User: The target is a translation elongation factor EFG/EF2 domain-containing protein from Burkholderiales, possibly a single domain of it: MMKSVLCLPVRGVGRIVRQSGGLHRYGQVVLIVESAPAELSFSWEVTARQIPELFKDAVYRGVSRSFEPGAMFGSYVSDGLRVRIIDGSYHEQDSNEGSFEIAATLALKDALYMED

The starting minibinder has 63 residues: QIEASGDKKKAKKAAKKLLKAIKNGETLTLSVELPNAGYPMNKTFDSDDEYYVENFIELLDYL

Predicted structure:
């Protein structure tokens, strides 16, 4: 569980694509996790052409909820980490908050869980 | 309490069962262990978490 801490900074990419069941989803998030002095913090380093501002909170939620007790990285000490959102892509009709929340969670997993 | 391990299909069925229960006003703990995907989860959910559980069900397709 603590394996990826050895290699900060790390980069992760998460992408969701779905066109079934009347549900259309698209989102891609690229992030870097790095050491920083202070509690968990975020840096929004994308333009609206990469990820529209209206999805910012969903992206941050996909990352922050993964550090909650009982979640994927809930045993991590998330104080001392900064997550930089550095790239992404969206689709005007298929992208929504759920798409970016999931894409951000996948990106965090890709960055921190590199194993075996 | 609902448990699933080792199989994404079992985890998805468990999460769907959880979703139905919390929609009926129950509070339940879901415990999922997917060692090949590196996704441990042991969280308690209620009706306020319906959106999160729906997203988790979809997330499993990508783990």
């Amino acid at each position: 569980m603590m394996k990826s801490v050895l290699c900060l900074p790390v980069r992760g990419v998460g992408r969701i694509v779905r066109q079934s069941g009347g549900l259309h989803r698209y989102g891609q998030v690229v992030l870097i996790v790095e050491s920083a002095p202070a509690e968990l913090s975020f840096s929004w380093e994308v333009t609206a052409r990469q990820i529209p501002e209206l999805f910012k909170d969903a992206v941050y939620r996909g990352v922050s909820r993964s550090f909650e007790p009982g979640a994927m990285f809930g045993s991590y000490v998330s104080d001392g980490l900064r997550v930089r959102i550095i790239d992404g892509s969206y689709h005007e009709q298929d992208s929504n908050e759920g798409s970016f929340e999931i894409a951000a969670t996948l990106a965090l997993k890709d960055a921190l869980y590199m194993e075996d | 309490q609902i448990e699933a391990s080792g199989d994404k299909k079992k985890a998805k069925k468990a999460a769907k069962k959880l979703l139905k229960a919390i929609k009926n006003g129950e509070t339940l703990t879901l415990s999922v262990e997917l060692p090949n995907a590196g996704y441990p989860m042991n969280k308690t959910f209620d009706s306020d978490d319906e959106y999160y559980v729906e997203n988790f069900i979809e997330l499993l397709d990508y783990l």

Where do they meet?

Model: Every structure and effect described here is computed, not measured. The binder's second helix lies against the target helix carrying I102, T105 and L106, and reaches strand residues I16, R18 and R25. The binder's third strand runs beside the target loop from E68 to M72, near target R65.

User: Is Y52E+N55L likely to strengthen binding?

Model: Yes, that is the prediction, and this design becomes the running best. Both edits sit in the second helix. Binder Y52 rests against target R65, whereas E52 forms a salt bridge with it. Binder N55 touches target I102, and the nonpolar L55 also reaches G98 and E101. Charge pairing and broader packing may both help, although binder K43 loses its salt bridge to target E68.

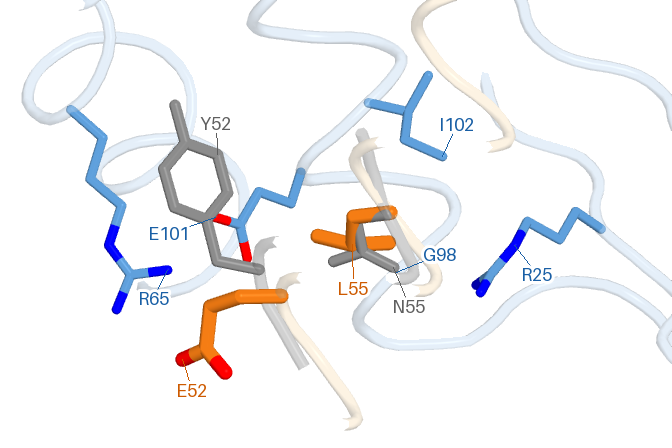
Y52E+N55L near target R65, G98, E101 and I102, with old side chains gray, new ones orange and target residues blue. Here and below, any dashes link polar atoms that lie close in one sampled model; the description keeps to bonds found in a majority of the models.

User: True or false: compared with the running best, L59H changes binding very little.

Model: False; predicted binding deteriorates sharply. Binder L59, in the second helix, sits against target T105 and L106. With histidine the binder cannot be placed reliably, so its contacts are unknown. A polar ring probably suits this largely nonpolar patch poorly.

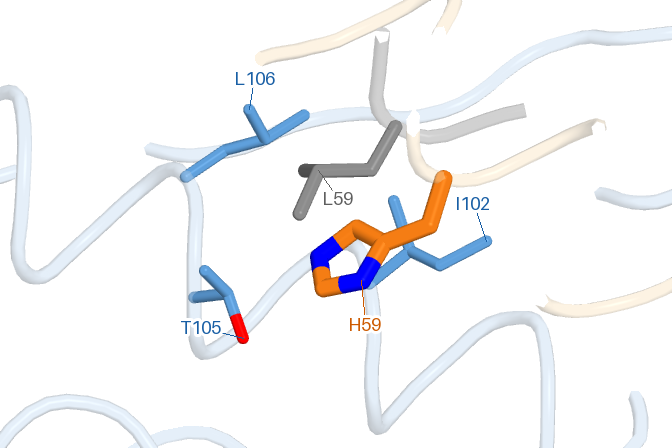
L59H beside target I102, T105 and L106.

User: Does Y39I gain or lose affinity compared with the running best?

Model: It loses predicted affinity. From the third strand, binder Y39 touches target M72, K109 and Y113. The shorter isoleucine keeps M72 and Y113 but misses K109, and binder M41 comes away from target A71.

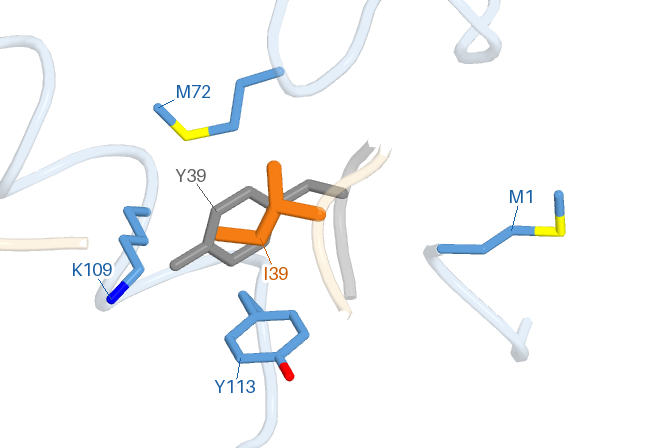
Y39I with target M72, K109 and Y113.

User: If the running best acquires Y39W, which way does binding move?

Model: Downward, in the prediction. Tryptophan touches target A71 and M72 but gives up K109 and Y113, while binder M41 loses its contacts with that loop. A larger aromatic ring seems to be no substitute for tyrosine.

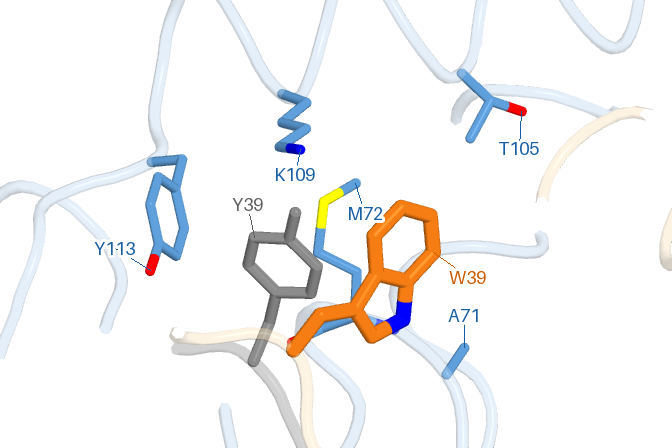
Y39W among target A71, M72, K109 and Y113.

User: Is L55P+E58N likely to strengthen binding?

Model: No, it is predicted to weaken it greatly, and no dependable bound arrangement emerges. In the running best, binder L55 covers target G98, E101 and I102, while binder E58 forms salt bridges with target R18 and R25. Proline could disrupt the second helix, and asparagine removes the charge, so either edit may be responsible.

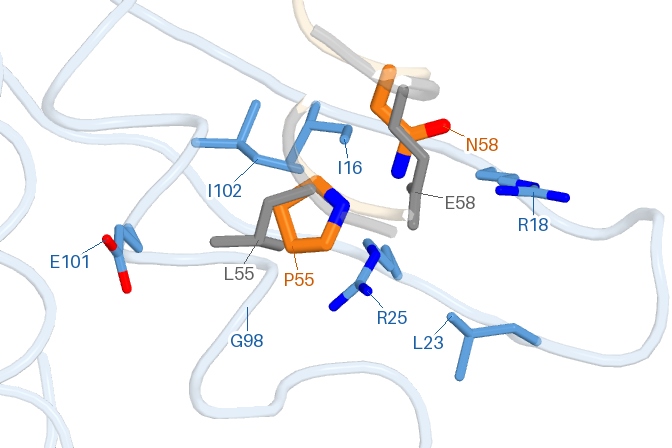
L55P+E58N laid onto the earlier design's pose, near target R18, R25, E101 and I102.

User: True or false: Q1H+P40S leaves binding much as it is.

Model: False; modelled binding improves, and both edits enter the running best. Binder position 1, in a loop, has no steady target contact with either residue. In the third strand, P40 only grazes target G70, A71 and M72, whereas S40 makes a backbone-to-backbone hydrogen bond with M72. Serine has the backbone NH that proline lacks, which plausibly helps the strand pair with the loop, though the edit is not tested alone.

Binder A37 also gains a backbone hydrogen bond to target K109, and binder K43 regains target E68. Binder Y39 lets go of target K109 and Y113.

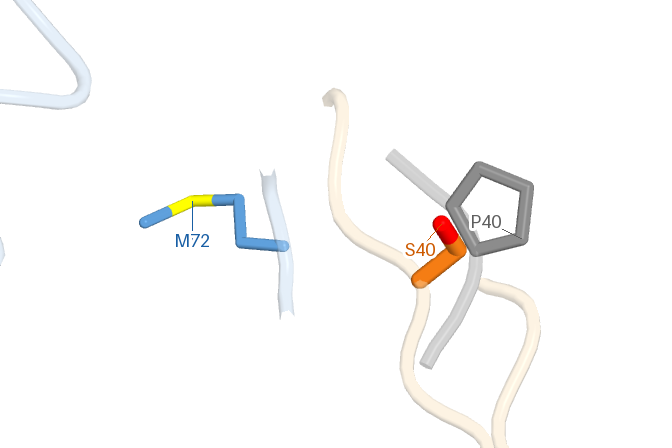
P40S next to target M72.

User: Explain whether S31T gains or loses affinity.

Model: It gains predicted affinity and is carried forward. Neither serine nor threonine at this second-strand position steadily touches the target. Elsewhere, binder E58 now packs against target R18, and binder K43 is no longer close to the like-charged target R65. Threonine favors strands and may steady the fold, but no direct contact explains the gain.

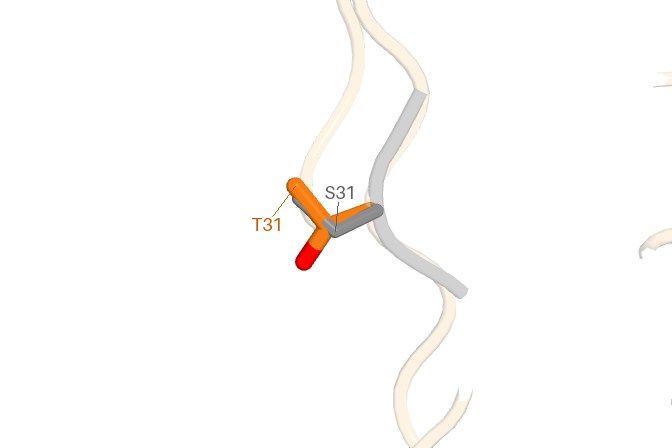
S31T, with no target residue close enough to be drawn.

User: Suppose the running best acquires L59K. Where does binding go?

Model: Steeply downward, by prediction. Lysine keeps leucine's contact with target T105 but loses L106, and binder E52 loses its salt bridge to target R65. As with histidine, the likely problem is a polar group where a hydrophobic one fits.

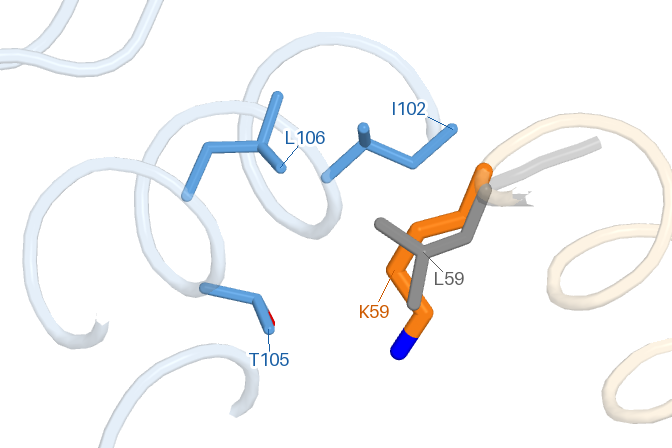
L59K facing target I102, T105 and L106.

User: Is K43N+L55H likely to strengthen binding?

Model: No, expected binding is far weaker, and the binder's placement becomes uncertain. Binder K43, in the third strand, pairs with target E68 and lies along G70 and A71, while binder L55 rests on target E101 and I102. Losing the positive charge and making position 55 more polar could each be costly.

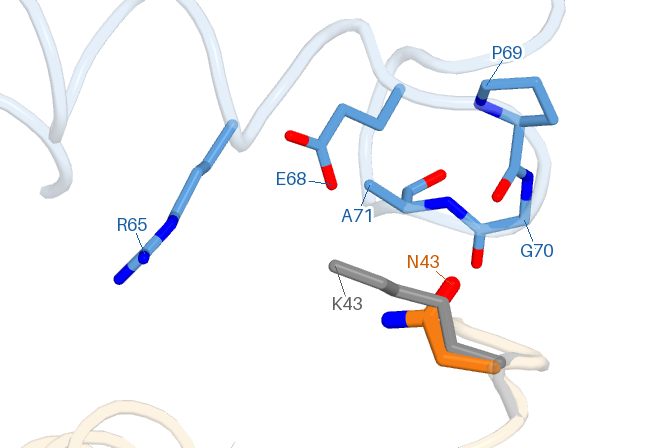
K43N laid onto the earlier design's pose, near target R65, E68, G70 and A71.

User: True or false: E52Y changes binding very little.

Model: False; predicted binding deteriorates. The restored tyrosine still touches target R65 but cannot form a salt bridge. This reversal isolates position 52 and suggests that glutamate helps in its own right, despite lying near the like-charged target E68.

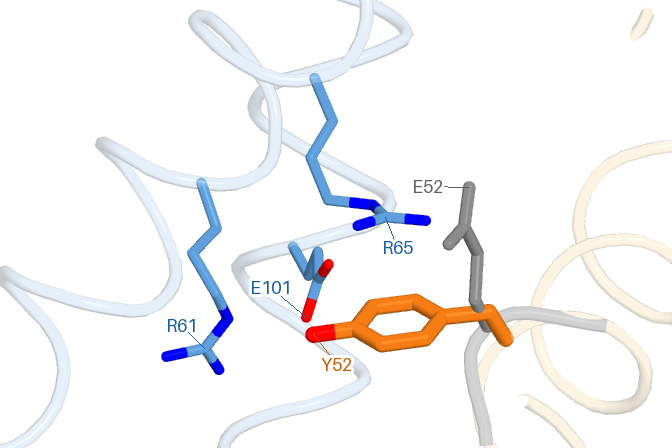
E52Y with target R61, R65 and E101.

User: Does the Y39W+N42Y design gain or lose affinity?

Model: It loses a great deal of predicted affinity. Binder Y39 now touches only target M72, and tryptophan adds F73, K109 and Y113. Further along the strand, Y42 keeps the backbone hydrogen bond that N42 makes with target G70. However, binder A37 loses its hydrogen bond to target K109, and binder K43 its salt bridge to target E68. Those losses may outweigh the added packing, but cannot be assigned to either edit.

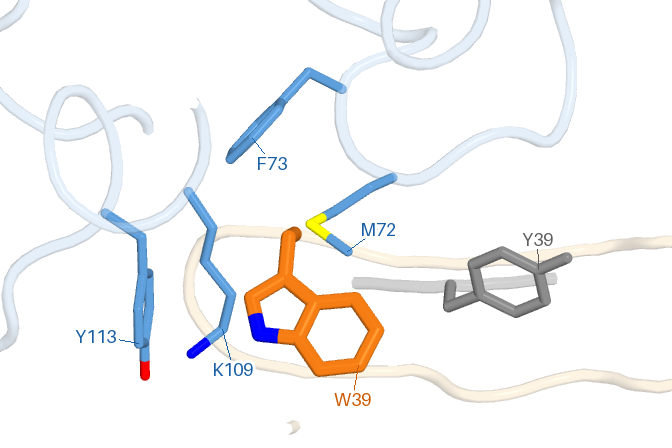
Y39W near target M72, F73, K109 and Y113, with the old binder laid onto the new pose.

User: With Y62L added to the running best, which direction would binding move?

Model: Downward, as modelled. Near the end of the second helix, binder Y62 lies against target I16 and L106 and hydrogen-bonds to the backbone of V17. Leucine keeps both nonpolar contacts but has no hydroxyl, so the missing hydrogen bond is the probable cost.

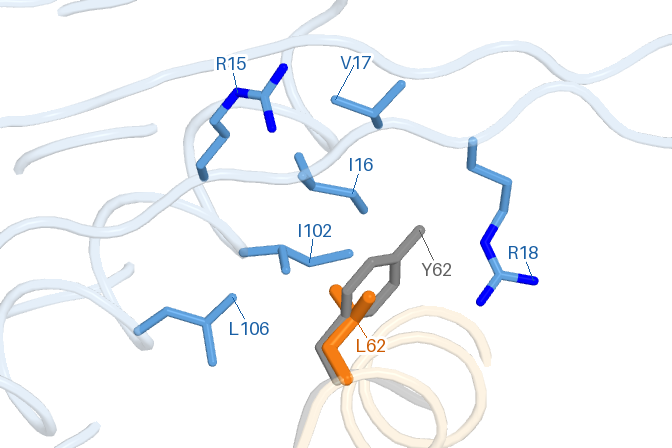
Y62L beside target I16, V17 and L106.

User: Is E58Y+L59Y likely to strengthen binding?

Model: No, the prediction is far weaker binding, with no trustworthy placement from which to read new contacts. Tyrosine at binder position 58 lacks the charge that pairs with target R18 and R25, and at 59 it may be too bulky for leucine's place against target T105 and L106. Their effects cannot be separated here.

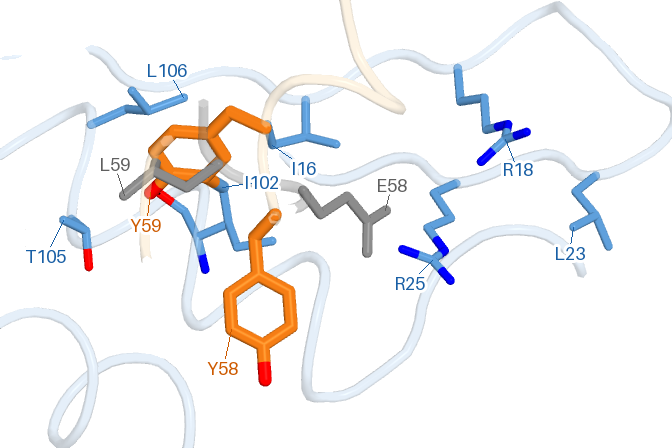
E58Y+L59Y with target R18, R25, I102, T105 and L106.

User: True or false: L55I+Y62G makes little difference to binding.

Model: False; computed binding deteriorates greatly. Isoleucine keeps leucine's contacts with target E101 and I102 and adds G98. Glycine loses tyrosine's hold on target I16 and V17 and scarcely reaches L106. The salt bridge from binder E52 to target R65 also goes. Removing the ring looks like the larger loss, though isoleucine, which favors helices less than leucine, may contribute.

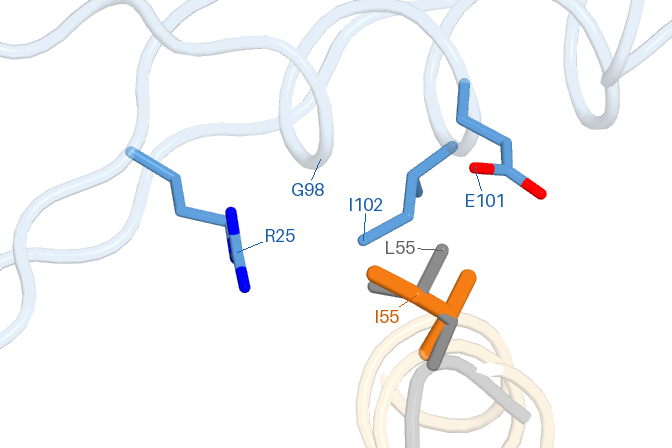
L55I near target G98, E101 and I102.

User: Explain whether K43L gains or loses affinity against the running best.

Model: It is predicted to lose heavily. Leucine still touches target A71 but gives up G70 and the salt bridge with E68. Binder A37 also loses its hydrogen bond to target K109. Extra packing by binder Y39 and M41 does not appear to make up for what lysine supplies.

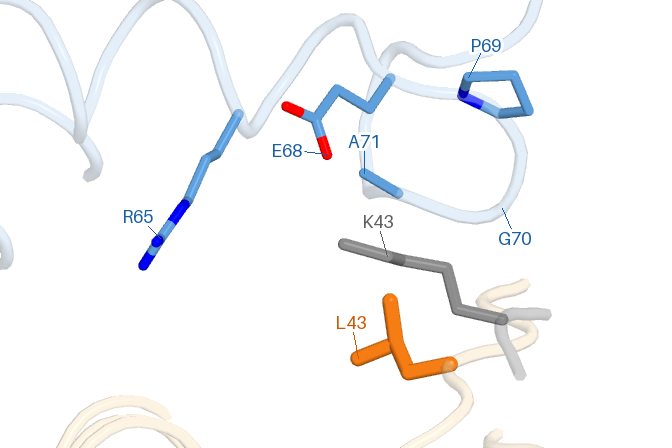
K43L alongside target E68, G70 and A71.

User: If the running best takes on K43R+L55N, where does binding move?

Model: Far downward, in the prediction. Arginine keeps the positive charge but loses lysine's contacts with target E68, G70 and A71, and sits near target R65, which may repel it. Asparagine hydrogen-bonds to target R25 and the G98 backbone and still touches I102, but loses leucine's contact with E101. Either edit could account for the drop, which comes despite the new hydrogen bonds.

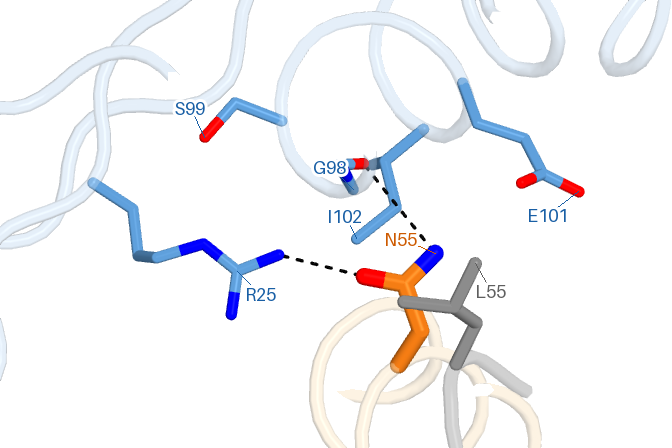
L55N among target R25, G98, E101 and I102.

User: Is Y39M likely to strengthen binding?

Model: No, it is expected to weaken it. Methionine and tyrosine both touch target M72, so the contacts do not explain the difference.

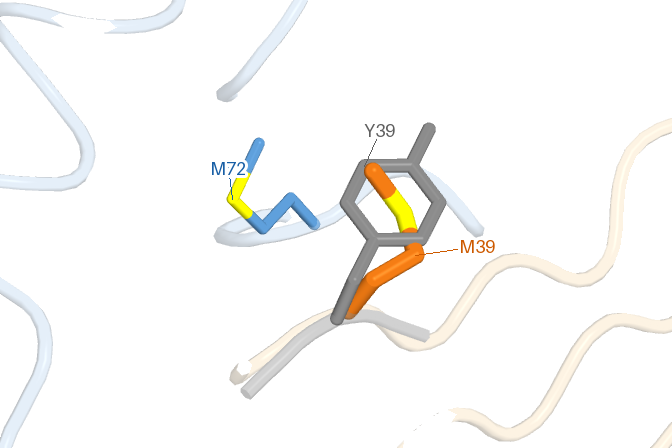
Y39M next to target M72.

User: True or false: E58R changes binding very little.

Model: False; predicted binding falls sharply, and the binder has no reliable placement. Binder E58 rests on target I102 and pairs with R18 and R25. Arginine would bring a positive charge to those arginines, so repulsion probably replaces attraction.

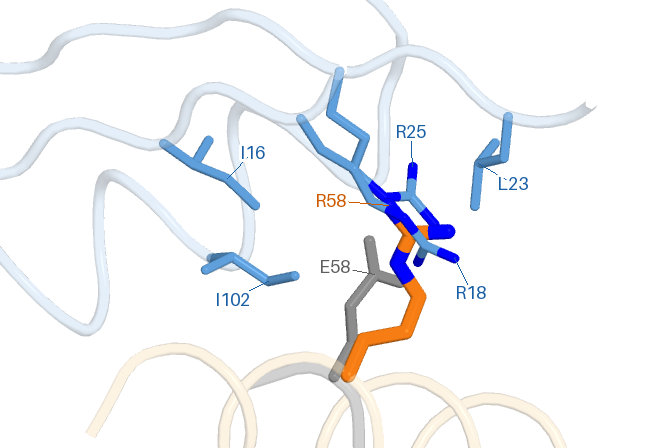
E58R laid onto the earlier design's pose, near target R18, R25 and I102.

User: Does L55E+Y62H gain or lose affinity?

Model: It loses much of its modelled affinity. Binder E55 gives up leucine's packing, sits near the like-charged target E101, and pairs with target R65, which binder E52 releases. Binder H62 keeps tyrosine's contact with target I16 and the hydrogen bond to V17, but misses L106. Both edits shed nonpolar contact, and both may contribute.

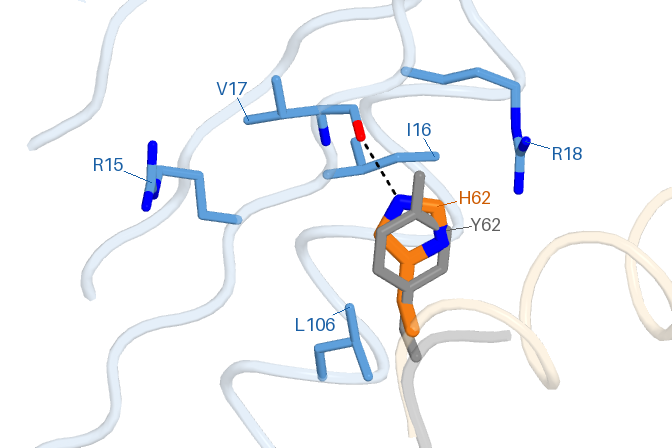
Y62H beside target I16, V17 and L106.

User: Which design is best overall?

Model: The one carrying Q1H+S31T+P40S+Y52E+N55L, which is predicted to bind far better than the start. Its sequence is: HIEASGDKKKAKKAAKKLLKAIKNGETLTLTVELPNAGYSMNKTFDSDDEYEVELFIELLDYL

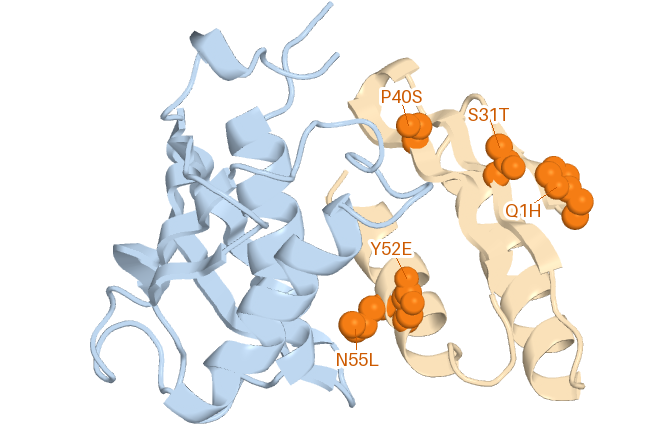
The whole final complex, with the target pale blue, the binder pale orange and side chains that differ from the start as orange spheres.

User: What does this target want from a binder?

Model: The predictions favor a helix with a nonpolar center and well-placed acids. Leucine at binder position 59 meets target T105 and L106. Leucine at 55 meets target E101 and I102, though the evidence for it comes only from paired edits. Tyrosine at 62 combines packing against target I16 and L106 with a hydrogen bond to V17. Glutamate at 58 pairs with target R18 and R25, and glutamate at 52 with target R65.

Along the target loop, they favor a strand whose backbone can hydrogen-bond to target M72 and G70, as binder S40 and N42 do. Lysine at binder position 43 reaches target E68, and tyrosine at 39 fares better than isoleucine, tryptophan or methionine. Away from the interface, threonine is preferred to serine at 31.

They argue against polar or charged residues at binder position 59, a positive charge at 58, and replacing K43 or Y62. Proline in the contact helix or pairing strand is probably also best avoided. Added packing seems a poor trade when it costs these salt bridges and hydrogen bonds.